# Mutations at the interface of a nanobody and hypoxanthine phosphoribosyltransferase

The target is a bacterial hypoxanthine phosphoribosyltransferase.

Target sequence: MTGFDFATEVISAEDLASRVAELGAAISEDYRGRDPVFVVVLKGSFPFAADLVRHVDFPAEVDFMLLNRFGEGGRVGIAMDLSVPVFDRDVIIVEDVIDTGLTLKVLLRMMRDRGAASVATVALFDKIRRRIADVAIDYRGFEVGDEYLVGYGLDWKGLYRNLPSVWAFLDHDAFVHDPGILADALWG

Starting nanobody, numbered sequentially rather than by an antibody scheme: EVQLVESGGGLVQAGGSLRLSCAASGFTTDDYVGTWYRQAPGKEREWVAAIKNPERPGYADSVKGRFTISRDNSKNTVYLQMNSLKPEDTAVYYCNVSLKDSGGLTLHYWGQGTQVTVSS

Nothing here has been measured: all structures and effects on binding are computed predictions.

## The loops facing target Asp35 and Phe87

The K100Y/T106E variant shows far poorer predicted binding than the starting design, the initial baseline. In the binder's CDR3, Lys100 forms a salt bridge with target Asp35, while Thr106 hydrogen-bonds to that aspartate and rests against target Arg89. The variant cannot be placed reliably, but removing a positive charge and adding a negative one near Asp35 is plausibly unfavorable.

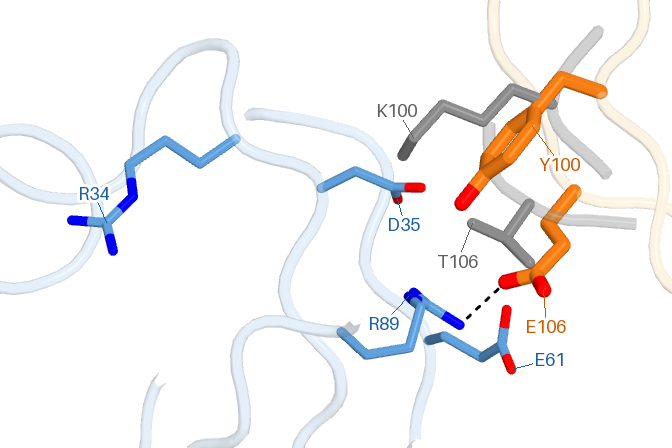
K100Y and T106E with target Arg34, Asp35, Glu61 and Arg89; close-ups show old side chains in gray, new ones in orange and target residues in blue. These views use one predicted model apiece and draw its polar contacts as dashes; some don't hold up in repeat predictions, and the text doesn't count them.

The verdict on V33F/Y59H is reduced predicted binding. Val33 in CDR1 lies against target Phe87, and Tyr59 in CDR2 only grazes target Asp113. No dependable complex emerges. A phenylalanine may crowd Phe87, although the histidine could also contribute.

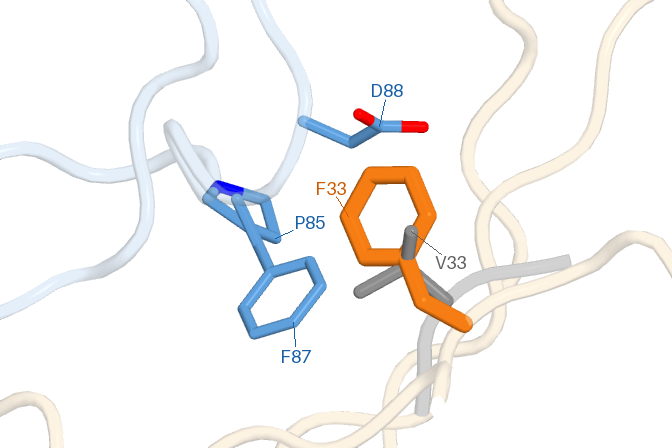
V33F with target Pro85, Phe87 and Asp88.

I51L/K52Y/G58K reads as a large predicted loss in affinity. Of these CDR2 residues, Lys52 does most, contacting target Phe87 and pairing with target Asp88; Ile51 and Gly58 merely skim Phe87. The variant's placement is uncertain, but tyrosine cannot keep the salt bridge, and lysine may be too long for position 58.

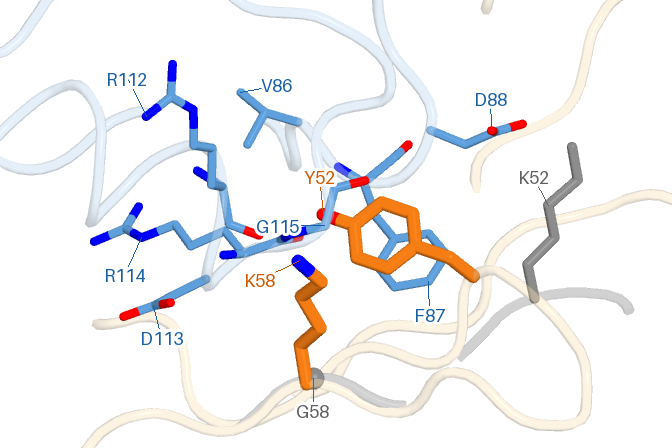
K52Y and G58K, overlaid on the baseline pose, near target Phe87, Asp88 and Asp113.

The S98G/T106S variant shows weaker modelled binding. Both mutations trim CDR3, where Ser98 lightly touches target Pro85 and Thr106 meets target Asp35 and Arg89. Serine keeps a hydroxyl at 106, so lost packing or a looser loop may be responsible, though there is no trustworthy pose to confirm either.

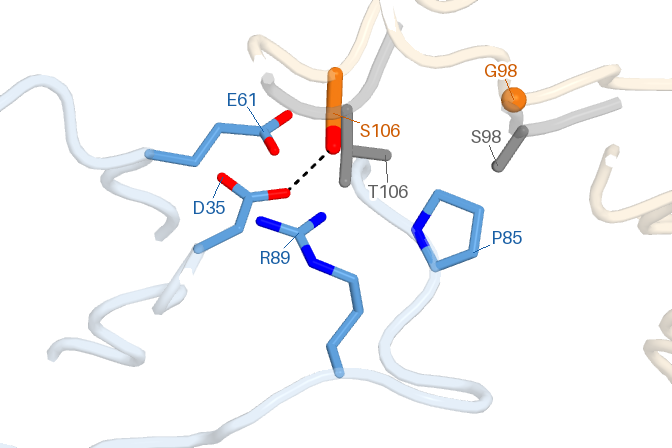
S98G and T106S with target Asp35, Glu61, Pro85 and Arg89.

For G58A/D101T/L105F, the verdict is improved predicted binding, and this variant becomes the baseline. Binder Ala58 now packs against target Phe87, which glycine hardly reached. In CDR3, Phe105 takes over leucine's contact with target Pro59, and position 101 has no stable partner before or after. A methyl group against an aromatic ring is an appealing explanation, but the three effects are not separated.

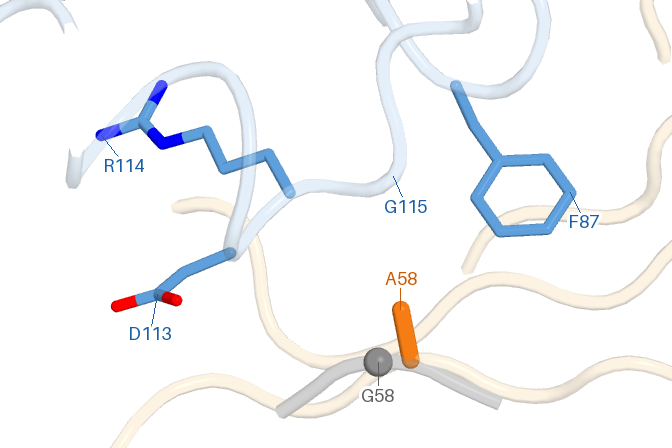
G58A with target Phe87, Asp113, Arg114 and Gly115.

## Polar contacts with target Asp35, Glu61 and Asp88

The K52F/K100Y/H108Y variant shows much poorer computed binding. In the baseline, binder Lys52 and Lys100 pair with target Asp88 and Asp35, while His108 in CDR3 hydrogen-bonds to target Glu61 and sits against target Val84 and Pro85. The new contacts are unresolved, but uncharged aromatic rings cannot replace either salt bridge and probably suit these acidic partners poorly.

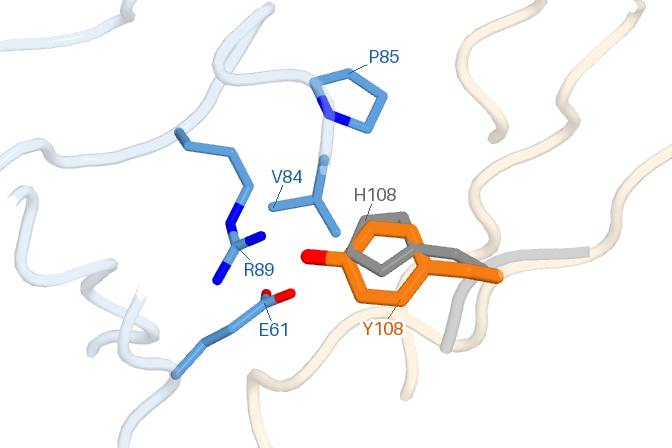
H108Y, overlaid on the baseline pose, with target Glu61, Val84, Pro85 and Arg89.

R56Y/T106I reads as a loss in expected affinity. Position 56 in CDR2 only brushes target Phe87, whether arginine or tyrosine. Binder Ile106 gives up threonine's hydrogen bonds to target Asp35 and makes just glancing contact with target Glu61 and Arg89. In this setting, polar contacts appear to be lost without compensating packing.

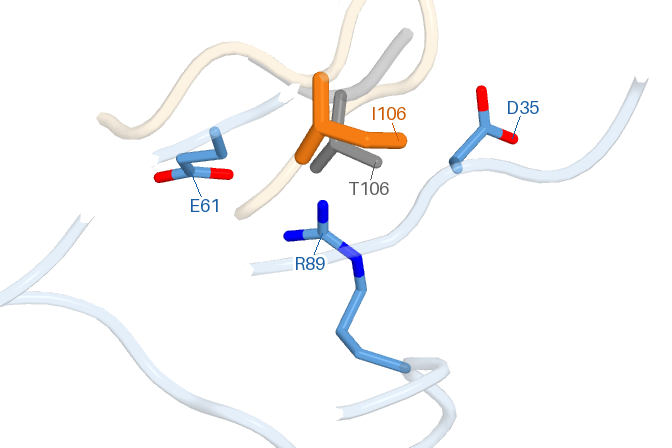
T106I with target Asp35, Glu61 and Arg89.

## CDR2 against target Phe87, and the neighboring CDR3

The computed verdict on I51M/A58L/N96Y is sharply reduced binding. Binder Ala58 rests on target Phe87, with Ile51 at the margin, and Asn96 in CDR3 lies against target Pro85. Leucine and tyrosine add bulk where the surfaces already meet, which suggests crowding, although the variant yields no reliable structure.

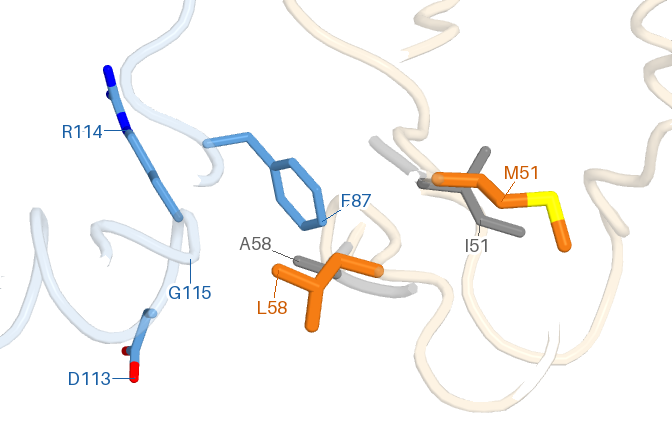
A58L and I51M with target Phe87, Asp113, Arg114 and Gly115.

A50M/T106I is expected to bring a large loss in affinity. Ala50 in CDR2 reaches target Phe87 with only a methyl side chain, so methionine may not fit. Isoleucine also removes the binder hydroxyl that bonds to target Asp35. The pose is uncertain, and the loss cannot be apportioned.

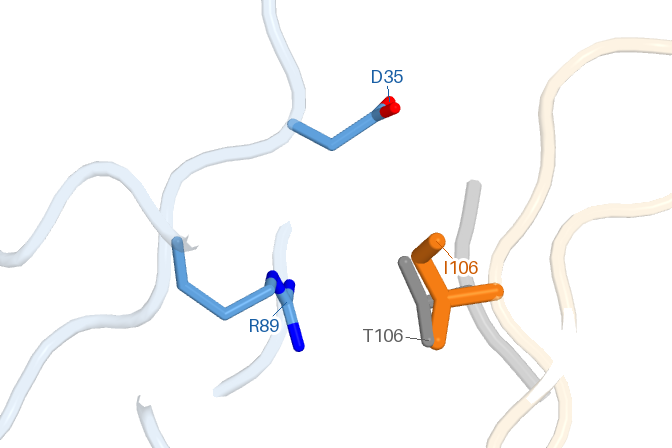
T106I with target Asp35 and Arg89.

The A50M/K100R variant shows far weaker predicted binding. Arginine retains the charge that binder Lys100 offers target Asp35, yet no convincing complex forms. Suspicion again falls on methionine beside target Phe87, though arginine's different shape may matter too.

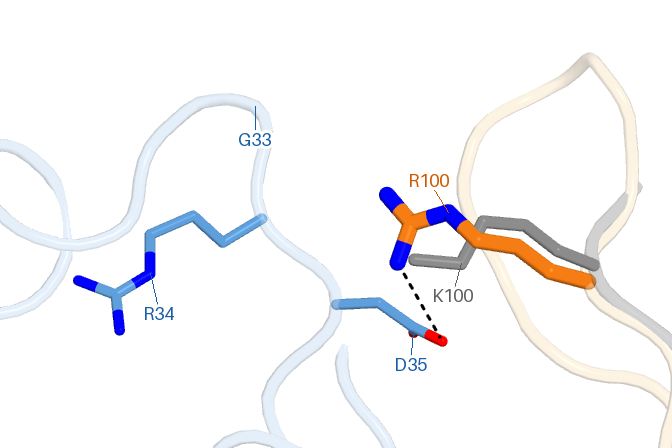
K100R with target Gly33, Arg34 and Asp35.

The verdict on A50P/G104P is greatly reduced modelled binding. Binder Ala50 contacts target Phe87, while Gly104 in CDR3 scarcely reaches target Asp35. Proline restricts the backbone and removes an amide hydrogen, so either segment could be distorted; the variant's geometry is too uncertain to say which.

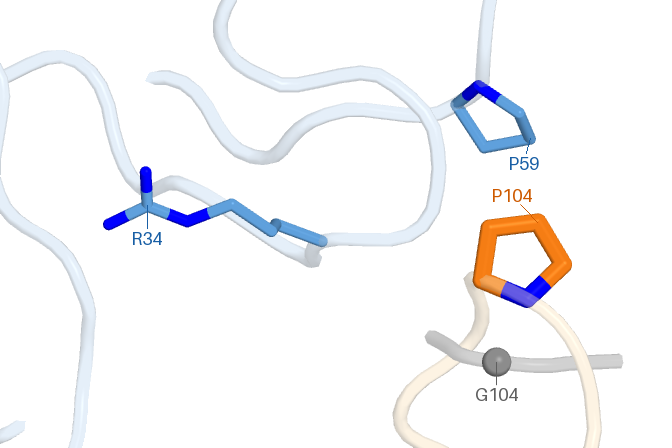
G104P with target Arg34 and Pro59.

A50L/K52H/F105M reads as a steep fall in predicted affinity. The mutations alter the binder's contacts with target Phe87, Asp88 and Pro59, and no credible arrangement replaces them. Leucine may overfill position 50, while the shorter, mostly neutral histidine is unlikely to reproduce lysine's salt bridge.

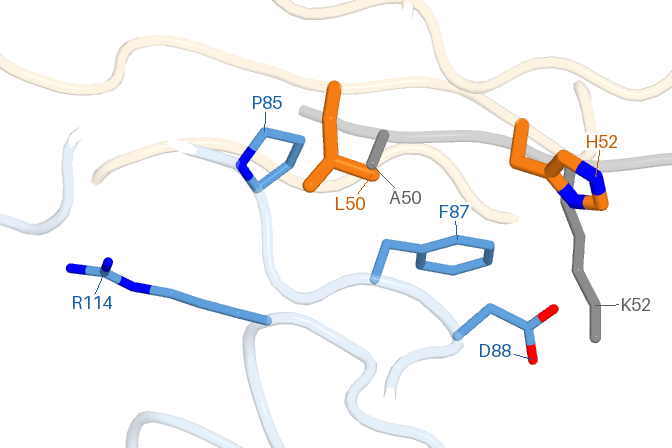
A50L and K52H with target Pro85, Phe87, Asp88 and Arg114.

The A58Q/G104R variant shows much weaker computed binding. Long polar side chains replace binder Ala58, against target Phe87, and Gly104, near target Asp35. Their new positions are unresolved. Lysine, leucine and glutamine at 58 have now all accompanied large losses, suggesting limited room, although none is tested alone.

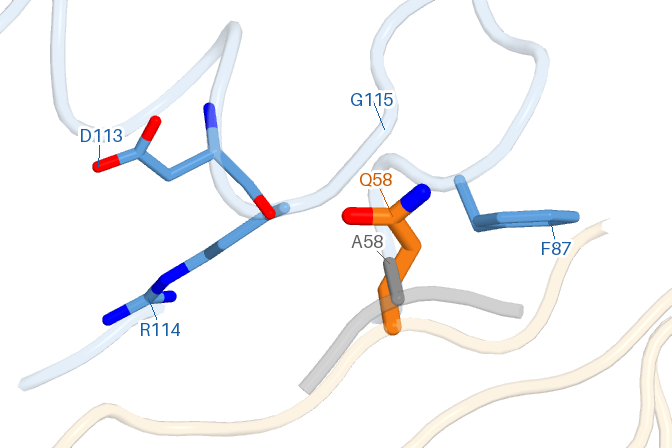
A58Q with target Phe87, Asp113, Arg114 and Gly115.

## The surface around target Pro85 and Arg89

The verdict on T35L/P57I is improved predicted binding, and both mutations join the baseline. Leu35 in CDR1 lies against target Pro85, as threonine did, and may better match its nonpolar ring. Ile57 in CDR2 just reaches target Phe87, whereas proline had no lasting contact.

Elsewhere, binder Arg56 gains a salt bridge to target Asp88. However, binder Lys52 and Asn96 lose their packing against target Phe87 and Pro85, respectively, and binder Lys100 loses its salt bridge to target Asp35. This mixed exchange does not fully explain the gain.

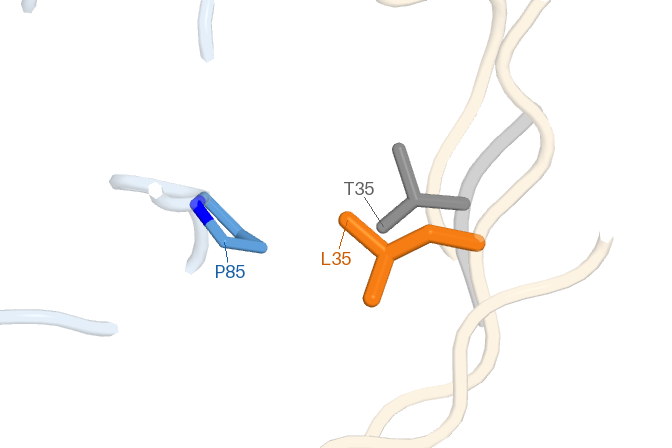
T35L with target Pro85.

T106I/L107G reads as a gain in predicted affinity and is carried forward. Binder Ile106 exchanges threonine's hydrogen bond to target Asp35 for packing against that residue, and keeps the contact with target Arg89. Binder Lys100 regains its salt bridge, while framework Tyr37 loses its packing against target Pro85. Position 107 in CDR3 has no persistent target contact in either form. Since T106I earlier accompanied losses, context appears to matter: Gly107 or the preceding mutations may let the loop settle differently.

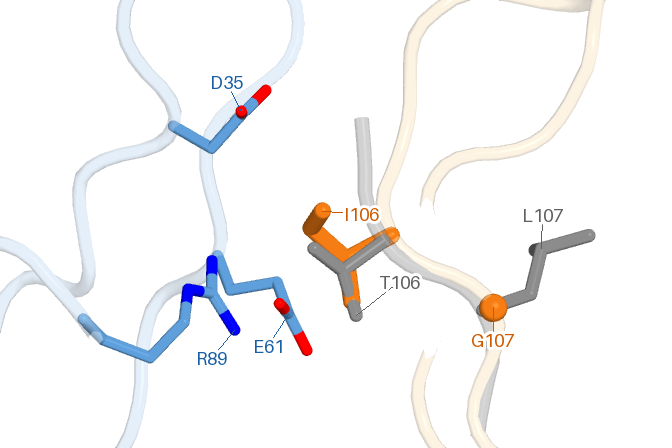
T106I and L107G with target Asp35, Glu61 and Arg89.

## The interface as a whole

The best design combines T35L, P57I, G58A, D101T, L105F, T106I and L107G. It is predicted to bind far better than the starting nanobody, and its interface is modelled with confidence.

Final sequence: EVQLVESGGGLVQAGGSLRLSCAASGFTTDDYVGLWYRQAPGKEREWVAAIKNPERIAYADSVKGRFTISRDNSKNTVYLQMNSLKPEDTAVYYCNVSLKTSGGFIGHYWGQGTQVTVSS

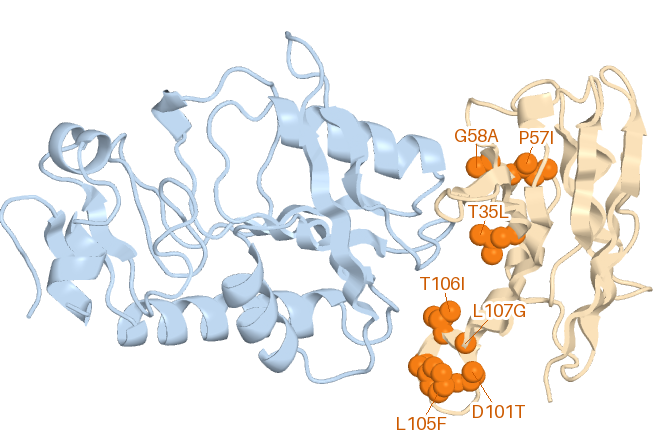
The final complex, with the target in pale blue, the binder in pale orange and side chains that differ from the start as orange spheres.

The predictions favor a compact nonpolar surface against target Phe87, supplied by binder Val33, Ala50 and Ala58. Further packing comes from binder Leu35 on target Pro85, framework Trp47 on target Arg114, and binder Ile106 on target Asp35 and Arg89. That isoleucine is favored only in the design that also carries Leu35, Ile57 and Gly107.

Around this packing, the predictions favor positive charges or hydrogen-bonding groups opposite the target's acids: binder Lys52 and Arg56 for Asp88, Lys100 for Asp35, and His108 for Glu61. They argue against larger side chains at binder positions 33, 50 and 58, aromatic replacements for the two lysines, an acid at 106, and prolines at 50 and 104. Because every variant combines mutations, these preferences remain inferences about the individual positions.